Engineering an antibody Fv against the ADF-H domain of twinfilin-2

The surface covered by this antibody lay on an ADF-H domain of mouse twinfilin-2, an actin-binding protein. It consisted mainly of a helix bearing both hydrophobic and charged side chains, the loop leading into it, and the nearby start of the chain.

Target sequence: GLAFPLQPEAQRALQQLKQKTVNYIQLKLDLERETIELVHTEPTNVAQLPSRIPRDAARYHFFLYKHTHEGDALESVVFIYSMPGYKCSIKERMLYSSCKSRLLDSVEQDFQLEIAKKIEIGDGAELTAEFLYDEVH

Starting Fv: VH: EVQLVQSGAEVKKPGESLKISCKGSGYTSPYNAIGWVRQMPGKGLEWMGIIVIYNSLTRYSPSFQGQVTISADKSITTAYLQWSSLKASDTAMYYCARVDLLDPEPFDHWGQGTLVTVSS VL: DIVMTQTPLSSPVTLGQPASISCRSSQSLLDNYGKSALYWLQQRPGQPPRLLIYEASNRASGVPDRFSGSGAGTDFTLKISRVEAEDVGVYYCMQDLQIPLTFGGGTKVEIK

The predicted pose of the binder on its target:
Amino acid sequence: GLAFPLQPEAQRALQQLKQKTVNYIQLKLDLERETIELVHTEPTNVAQLPSRIPRDAARYHFFLYKHTHEGDALESVVFIYSMPGYKCSIKERMLYSSCKSRLLDSVEQDFQLEIAKKIEIGDGAELTAEFLYDEVH
Amino acid sequence: EVQLVQSGAEVKKPGESLKISCKGSGYTSPYNAIGWVRQMPGKGLEWMGIIVIYNSLTRYSPSFQGQVTISADKSITTAYLQWSSLKASDTAMYYCARVDLLDPEPFDHWGQGTLVTVSS
Amino acid sequence: DIVMTQTPLSSPVTLGQPASISCRSSQSLLDNYGKSALYWLQQRPGQPPRLLIYEASNRASGVPDRFSGSGAGTDFTLKISRVEAEDVGVYYCMQDLQIPLTFGGGTKVEIK
């Protein structure tokens, strides 16, 4: 598969997510450097998650989703690929889609993170509390 | 130098299957995709779909989804376009074209075309 | 789907004179990098298409400088400053901002 290496900052953020010292990671591809870059790890709750999704750029997101199911408190890492419906060329769409699977393999194998759900969206407004609960359950 | 060589012309009857090929050579990067373009006799160009060679990630034009299968064999850097049951309306020239996903020039190299004729 | 409309359908031109081809898209082709997802292809008689112009205004490798592209948003133009015999063929605009990729209907350039 296609692979862009993770920059050290992105690697550290994934380790922090494993340790649960951050709860949100946003990543992007840097086409010039051919790397996966960290955008930020700002603390994020479910209500803020839609606002993290750019309307004009593709991004990868990891979110530590805290939820309750049948009386049990659960914490699940959710992967989100956000791709706006336009403003991204076919090349960018195919590249992000191609690098996604290699990234997820690395995250699971190299960082020992279990991804509970892999979600693809076009608009941050899709990421409601109800939507996340339904996707994970 | 990137080259795309397509399989030869085909004369078929309705209902027959067909798989045509587009073999790439000279690639210097793993980010190659192959798009398929149809040109019906005397008509313009129609995009059918695209495939990334190394992982077989595929996207179809809605007009061709379910009508054809696009596939790849990465070991020989070859993309394929396939019909399970040809129709007379499939008569056309079929081109493959290369996209380097990191290069701003899409469709920078084209195959020579494969003429498919479907008639009774 | 983004509809691409080309005018004229046929452009007979005297050798050495300019030709101008218009392409209009049904919505803006501006991408998230500030580039236009608009491309021009040339198809000479009996040949596969070839890329002439990418990102609205950049000439592809090996394309003579008598070819130029311009425009933004929804309106784009391909110009040939002095038409030569080898410029005979059909010219297509294409967008790659959205799937499906779509082409204009083509403009036939021919020598009068």
């Amino acid at each position: 598969g296609l692979a862009f290496p993770l920059q050290p900052e992105a690697q550290r953020a994934l380790q922090q997510l494993k340790q649960k010292t951050v709860n949100y990671i946003q990543l992007k591809l840097d086409l010039e450097r051919e790397t996966i870059e960290l955008v930020h790890t700002e603390p994020t709750n479910v209500a803020q998650l839609p606002s993290r999704i750019p309307r004009d750029a593709a991004r990868y997101h990891f979110f530590l989703y805290k939820h309750t199911h049948e009386g049990d408190a659960l914490e699940s890492v959710v992967f989100i690929y956000s791709m706006p419906g336009y403003k991204c060329s076919i090349k960018e769409r195919m590249l992000y889609s191609s690098c996604k699977s290699r990234l997820l393999d690395s995250v699971e194998q190299d960082f020992q993170l279990e991804i509970a759900k892999k979600i693809e969206i076009g608009d941050g407004a899709e990421l409601t509390a109800e939507f996340l609960y339904d996707e994970v359950h | 130098e990137v080259q795309l060589v397509q399989s030869g012309a085909e004369v078929k009857k309705p209902g027959e299957s067909l798989k045509i090929s587009c073999k790439g050579s000279g690639y210097t990067s793993p980010y190659n995709a192959i798009g398929w373009v149809r040109q019906m006799p005397g008509k313009g160009l129609e995009w059918m779909g695209i495939i990334v060679i190394y992982n077989s990630l595929t996207r179809y034009s809605p007009s061709f989804q379910g009508q054809v299968t696009i596939s790849a064999d990465k070991s020989i850097t070859t993309a394929y376009l396939q019909w399970s049951s040809l129709k007379a309306s499939d008569t056309a020239m079929y081109y493959c074209a290369r996209v380097d996903l990191l290069d701003p020039e899409p469709f920078d190299h084209w195959g020579q075309g494969t003429l498919v004729t479907v008639s009774s | 789907d983004i509809v691409m409309t080309q005018t004229p359908l046929s452009s007979p031109v005297t050798l050495g004179q300019p030709a101008s081809i218009s392409c209009r898209s049904s919505q803006s082709l501006l991408d998230n990098y500030g580039k236009s997802a608009l491309y021009w292809l040339q198809q000479r008689p009996g040949q596969p298409p070839r890329l002439l112009i990418y990102e609205a205004s950049n000439r592809a490798s090996g394309v003579p400088d008598r070819f130029s592209g311009s425009g933004a948003g929804t309106d784009f133009t391909l110009k040939i400053s002095r038409v030569e015999a080898e410029d005979v063929g059909v010219y297509y605009c294409m967008q790659d901002l959205q799937i499906p990729l779509t082409f204009g209907g083509g403009t036939k350039v021919e020598i009068k």

Antibody residues carry the prefix H: (heavy chain) or L: (light chain), and target residues have no prefix. Numbering is sequential along each chain. Each variant was made from the best design so far, called the template, and compared with it. All structures, and every gain, loss or lack of change in binding, were estimated by computation rather than measured.

The first variant combined H:Y31V and L:Q98F. The tyrosine, in CDR-H1, had rested against L2, F4 and L95, and the glutamine, in CDR-L3, against Y86. Binding was expected to be on par with the template's, and neither mutation was kept. The valine reached only L2, while the phenylalanine stayed against Y86, suggesting that neither original side chain was essential.

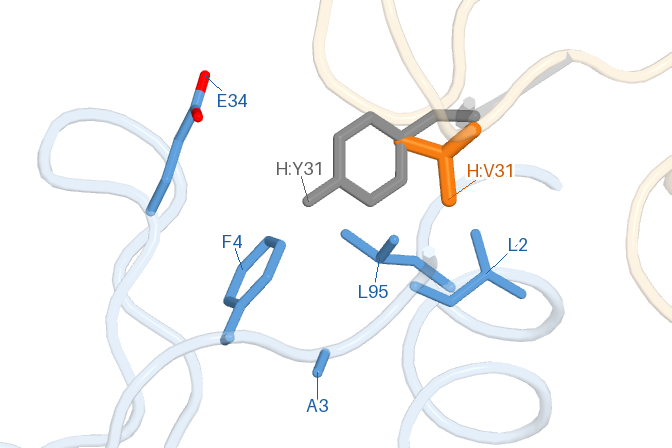
H:Y31V near L2, F4 and L95, with the old side chain gray, the new one orange and target residues blue. The close-ups each come from a single predicted structure, whose polar contacts are dashed; some don't hold up in repeat predictions, and the text doesn't count them.

L:Q98F was then paired with L:L101N, changing CDR-L3 residues that touched Y86 and I90, respectively. With both in place, the modelled binder appeared to match the template, which was retained. The phenylalanine met Y86 and K87, and the asparagine still touched I90, so that contact apparently did not require leucine.

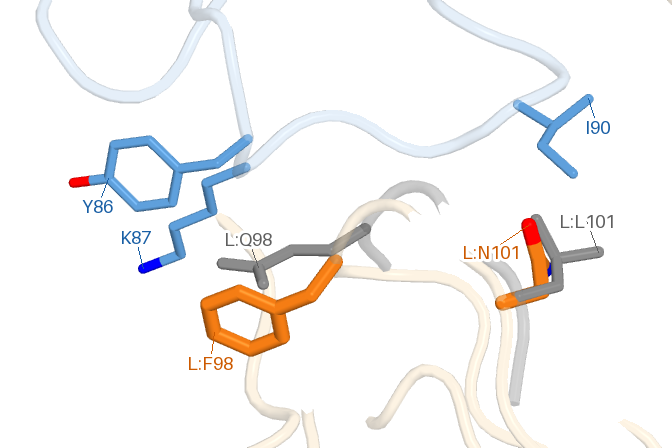
L:Q98F and L:L101N near Y86, K87 and I90, with the old binder superposed on the new pose.

H:N55D altered a CDR-H2 asparagine that was hydrogen-bonded to S98. Its predicted effect was to improve binding, and the variant became the template. The aspartate kept the bond and added contact with G1. Its negative charge may have suited the free amino group there, a feature that could be peculiar to the isolated domain.

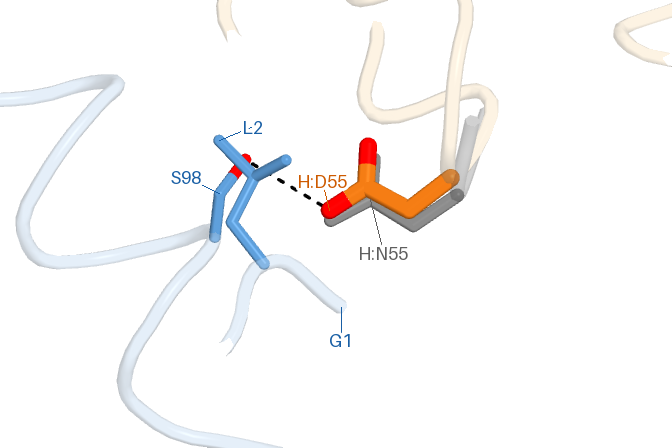
H:N55D beside G1, L2 and S98.

H:P30W and L:L97Y replaced a CDR-H1 proline lying against L2 and a CDR-L3 leucine lying against K87. Binding was expected to be far weaker than the template's, and the pair was dropped. The antibody could not be placed reliably on the target. Either large ring might have crowded the interface.

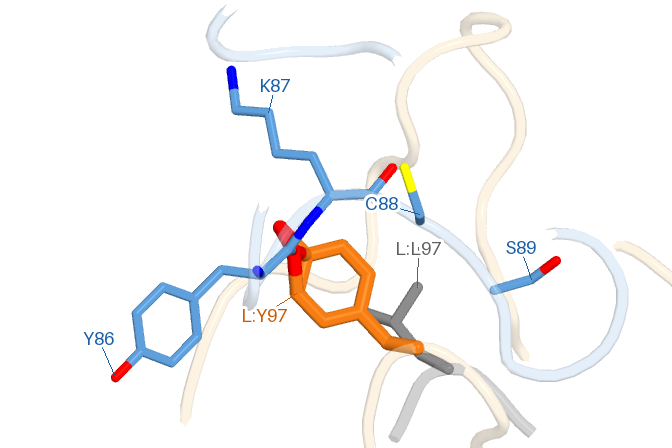
L:L97Y beside Y86, K87, C88 and S89.

H:P104W changed a CDR-H3 proline whose backbone accepted a hydrogen bond from K91. With it in place, the binder was predicted to fall far short of the template, which stood. The tryptophan lay against I90 and K91, but the backbone bond was gone. Its bulk, or the loss of proline's rigidity, probably distorted the loop around the lysine.

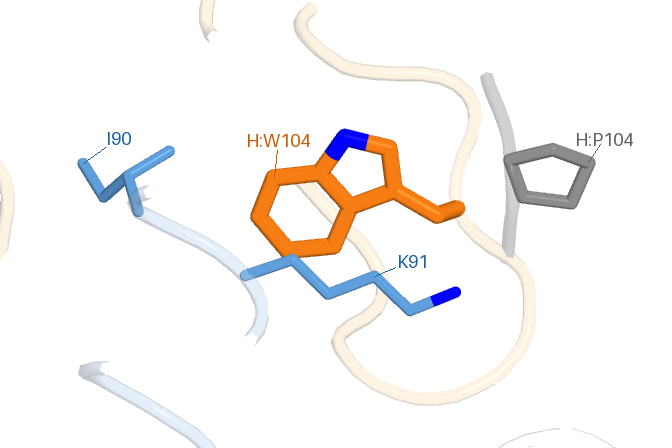
H:P104W near I90 and K91, with the old binder superposed on the new pose.

H:Y54G removed a CDR-H2 ring that touched G1, while L:L101V shortened the leucine against I90. The computed effect was improved binding, and both entered the template. The glycine only grazed L2, and the valine only grazed I90. These contacts did not explain the gain, and neither mutation could be credited alone.

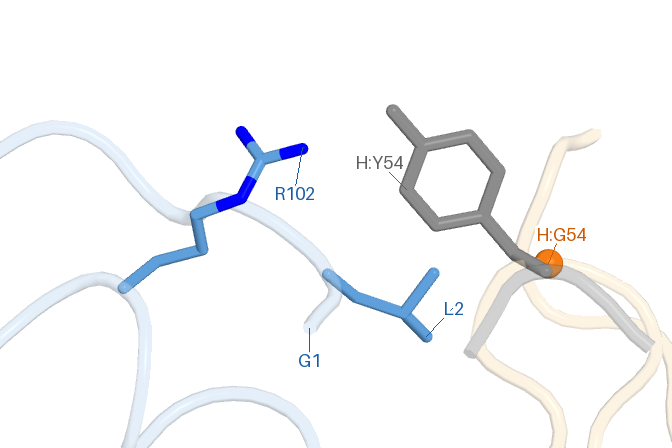
H:Y54G near target residues G1, L2 and R102.

H:Y31V was next combined with L:N32T. The tyrosine had touched L2 and F4. The CDR-L1 asparagine had nestled among D56, K87 and C88, hydrogen-bonding to E92 and to the backbones of D56 and K87. Expected binding was far weaker than the template's, and the variant was discarded. The valine touched L2 and L95. The threonine kept the backbone bonds but lost the bond to E92, and L:L97 lost its backbone bond to R93. Since H:Y31V had been tolerated earlier, L:N32T was the likelier cause, although it was not tested alone.

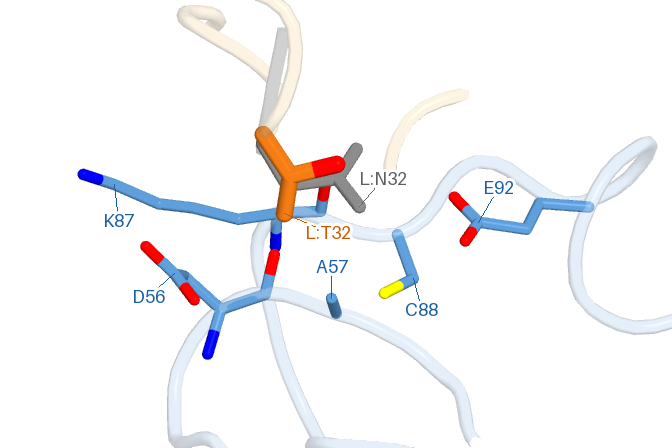
L:N32T among D56, K87, C88 and E92.

L:A56G changed a CDR-L2 residue with no lasting target contact. In the prediction, this binder probably underperformed the template, and it was not kept. The glycine also stayed clear of the target, while H:Y31 shifted away from L2 and H:D55 from G1. Any effect was presumably indirect.

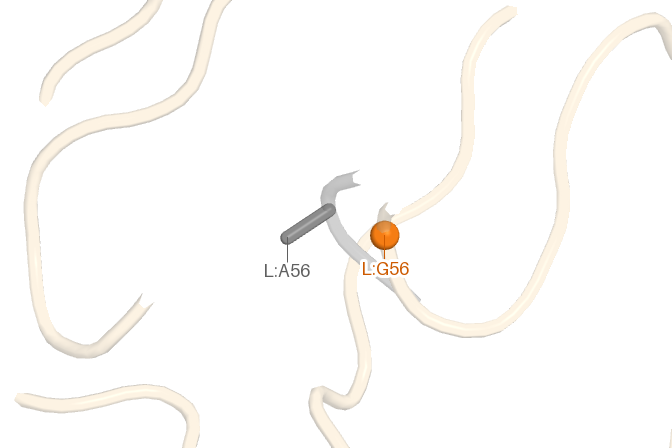
L:A56G, with no target residue close enough to draw.

H:L102K and L:L97S replaced two leucines. The first, in CDR-H3, had sat among F4, L31, E34 and L95, and the second had touched K87 and bonded through its backbone to R93. The pair reduced predicted binding and was dropped. The lysine formed a salt bridge with E34 but gave up the hydrophobic contacts, and the serine only skimmed the target. The new ion pair apparently could not repay the packing lost at both sites.

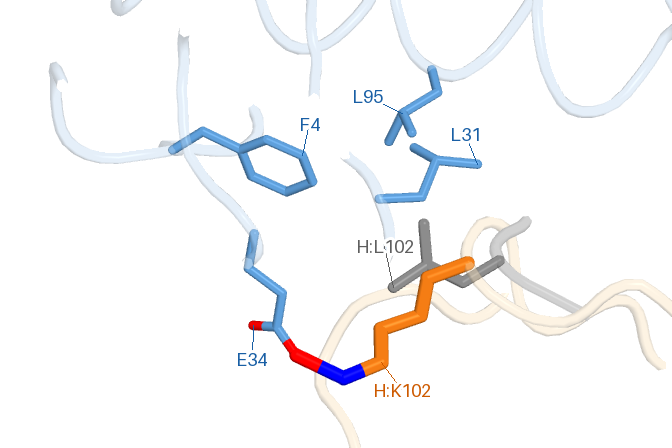
H:L102K near F4, L31, E34 and L95.

H:Y31A and L:Q98G trimmed the tyrosine against L2 and F4 and a glutamine now only brushing G85, Y86, I90 and R93. Binding was expected to be about equal to that of the template, which remained. The alanine still met L2, and the glycine lightly touched G85. Both original side chains again seemed dispensable.

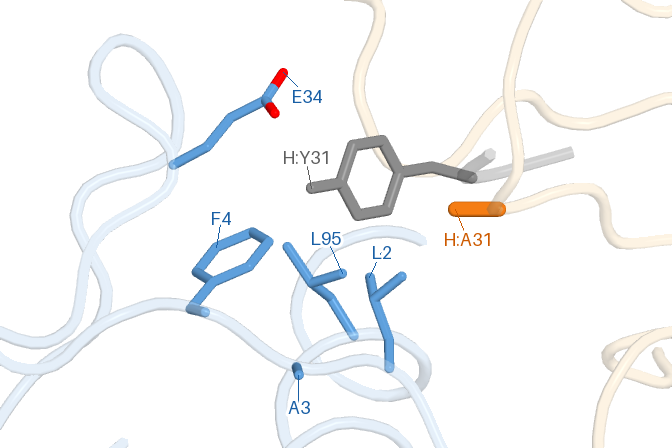
H:Y31A near L2, F4, E34 and L95.

H:P30S replaced a proline that by now had only marginal contact with L2. With serine in place, the modelled binder appeared to match the template, and the mutation was not adopted. Contact with L2 remained marginal, as would suit a rim position that accepted a small residue.

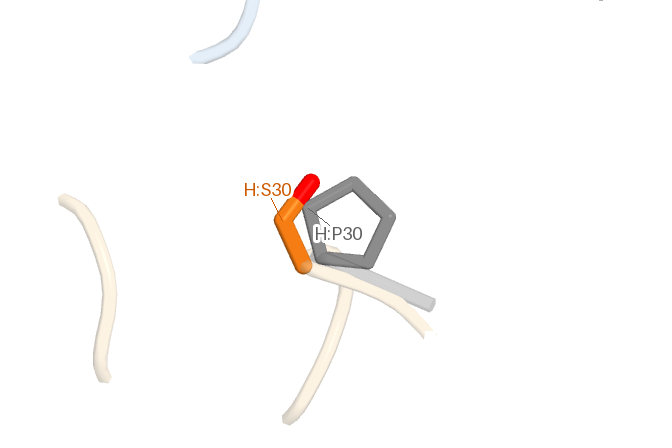
H:P30S, with no target residue near enough to show.

H:P104Y and L:Y33G changed the proline bonded to K91 and a CDR-L1 tyrosine that touched and hydrogen-bonded to E92. The computed effect was a large reduction in binding, so the template stood. The new tyrosine lay against K91 without the backbone bond, and the glycine made no stable contact. The resemblance to H:P104W suggested that aromatic rings fitted poorly there, though L:Y33G may have contributed.

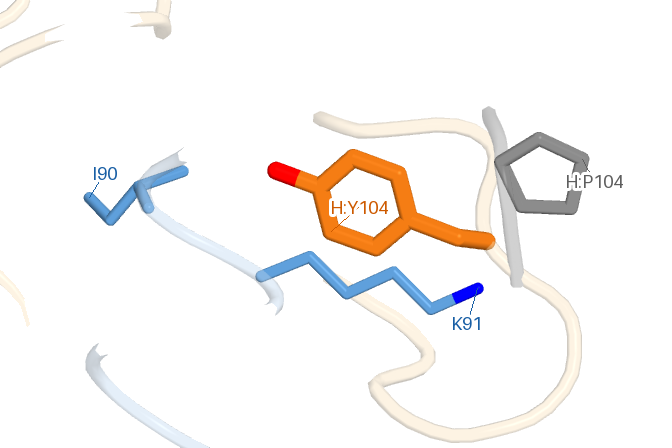
H:P104Y near I90 and K91, with the old binder superposed on the new pose.

H:D55N reverted the aspartate that touched G1 and bonded to S98. Binding was expected to be weaker than the template's, so the aspartate stayed. The asparagine held S98 but lost G1. This mirrored the forward mutation and, as the two side chains are nearly identical in shape, supported a role for charge.

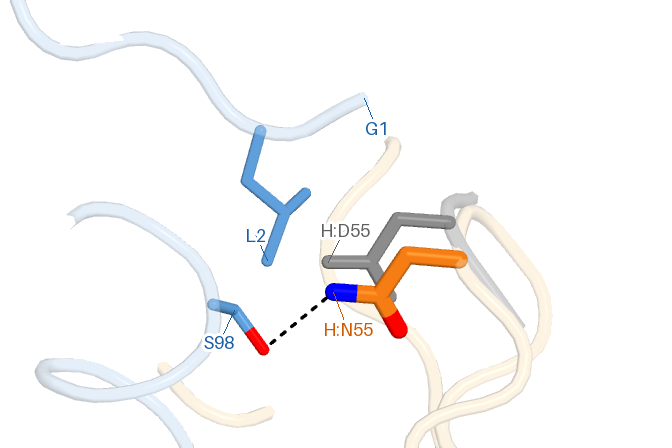
H:D55N beside G1, L2 and S98.

H:E105R and L:D31T replaced acidic residues that lightly touched K91 and K87, respectively. With both in place, the binder was predicted to outbind the template, and it became the new one. The new side chains made equally faint contact, leaving the gain unexplained. L:Y33 lost its hold on E92, which suggested that this interaction was not essential.

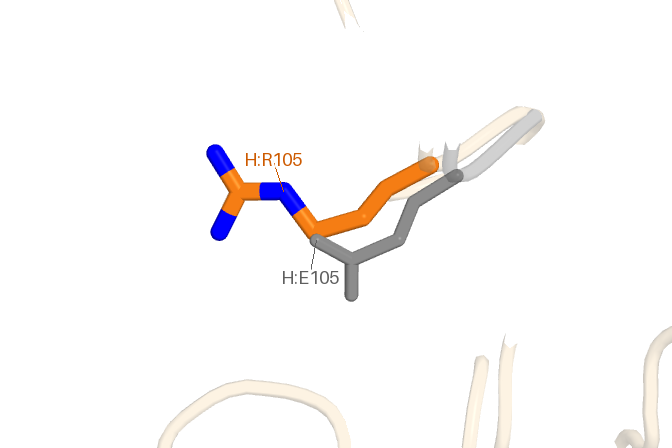
H:E105R, with no target residue within drawing distance.

H:V52L enlarged a CDR-H2 valine that grazed L2, M94 and S98, while L:T31D reverted the threonine that grazed K87. The pair did essentially nothing to predicted binding and was not kept. The leucine settled against L2, and the aspartate remained at the fringe of K87. Both mutations may have been neutral, or their effects may have cancelled.

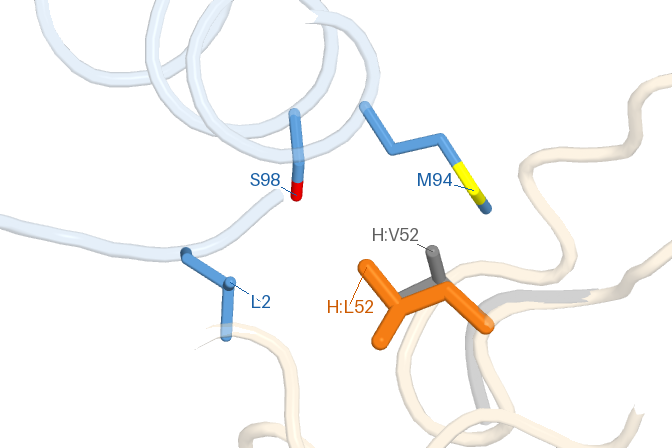
H:V52L near L2, M94 and S98.

H:Y31M and H:L102F altered neighbours at the interface. The tyrosine had touched L2 and F4 and bonded to E34, and the leucine had contacted L31, E34 and L95. Expected binding was far weaker than the template's, and both were discarded. The methionine met L2 and L95, while the phenylalanine kept L95 but left L31 and E34 for L2 and F4. Given the earlier tolerance at H:Y31, a poor fit of the phenylalanine was the more plausible cause, though unproven.

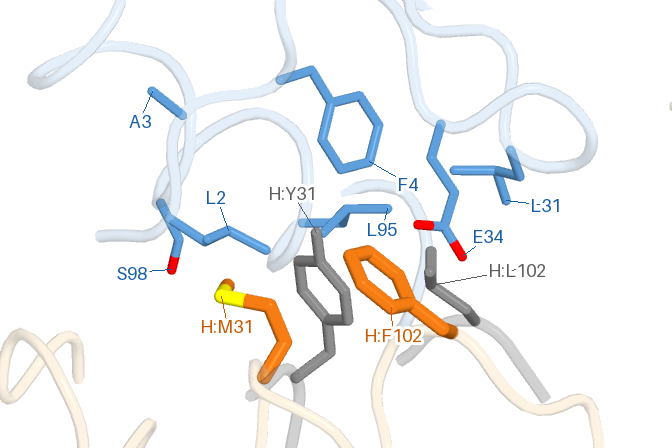
H:L102F and H:Y31M among L2, F4, L31, E34 and L95.

H:L102D changed only the leucine against L31, E34 and L95. With it in place, the binder was predicted to underperform the template by a wide margin, and it was dropped. No dependable bound structure emerged. A carboxylate would probably have been costly to bury among hydrophobic residues and repelled by E34.

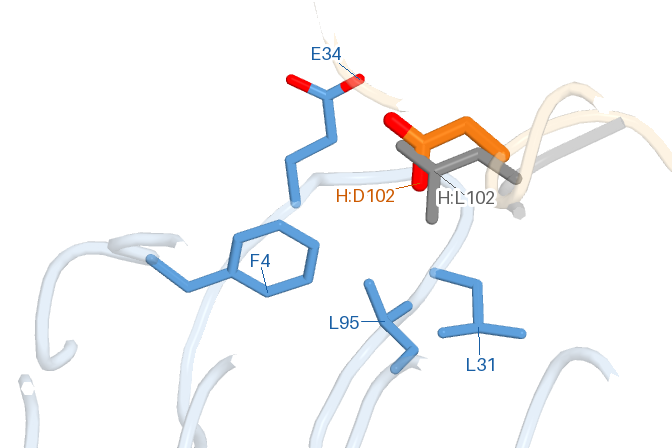
H:L102D near F4, L31, E34 and L95.

H:V52L was then paired with H:P106A. The valine had grazed L2, M94 and S98, and the CDR-H3 proline had grazed K91. The computed effect was improved binding, and both were kept. The leucine again met L2, the alanine remained peripheral, and the backbone of H:R105 gained a hydrogen bond to K91. As in the earlier H:V52L variant, H:R59 bonded to S97 and H:L101 reached M94. Removing the proline may have let the loop close around K91, but neither mutation was tested alone.

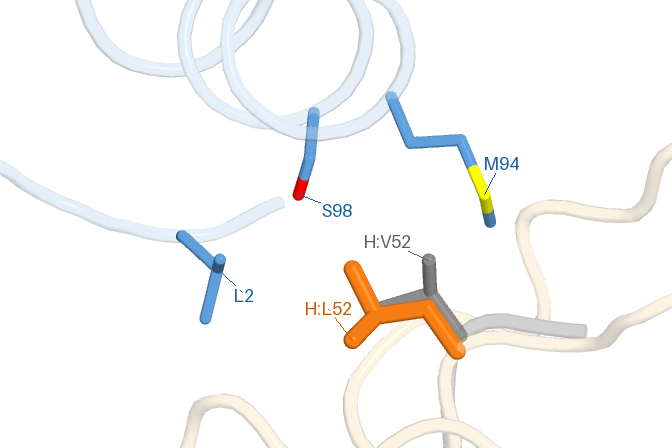
H:V52L beside L2, M94 and S98.

This variant was the best overall and was predicted to bind far better than the starting Fv. It carried H:V52L, H:Y54G, H:N55D, H:E105R, H:P106A, L:D31T and L:L101V.

Final Fv: VH: EVQLVQSGAEVKKPGESLKISCKGSGYTSPYNAIGWVRQMPGKGLEWMGIILIGDSLTRYSPSFQGQVTISADKSITTAYLQWSSLKASDTAMYYCARVDLLDPRAFDHWGQGTLVTVSS VL: DIVMTQTPLSSPVTLGQPASISCRSSQSLLTNYGKSALYWLQQRPGQPPRLLIYEASNRASGVPDRFSGSGAGTDFTLKISRVEAEDVGVYYCMQDLQIPVTFGGGTKVEIK

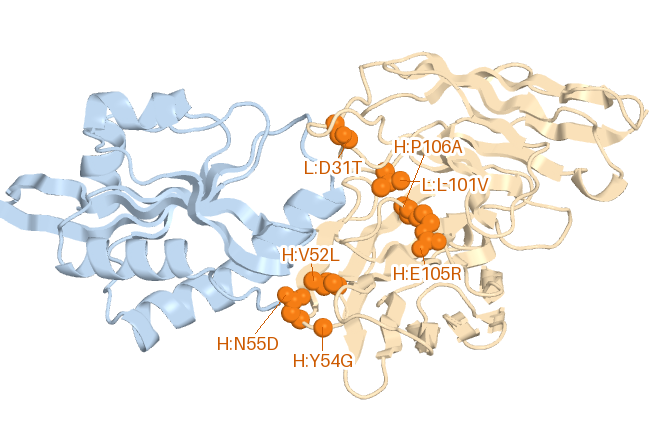
The final complex, with the target pale blue, the binder pale orange and side chains that differ from the start as orange spheres.

The predictions favored aliphatic side chains along the target helix, with L:I99 against I90 and H:I50, H:L57 and H:L101 around M94. Leucine suited H:L102, among F4, L31, E34 and L95, where every variant bearing a charged or aromatic replacement fared worse. Around this core, they favored an aspartate at H:D55 for G1 and S98, an asparagine at L:N32 for D56, K87 and E92, and a CDR-H3 backbone able to hydrogen-bond to K91. The backbones of L:D96 and L:L97 held I90 and R93.

Smaller residues were tolerated at H:Y31, H:Y54, L:Q98 and L:L101. The predictions argued against aromatic rings at H:P104 and, on the weaker evidence of paired mutations, against bulk at H:P30 or replacing L:L97. Above all, they favored preserving hydrophobic packing and the backbone bonds to K91 over trading them for a new ring contact or salt bridge.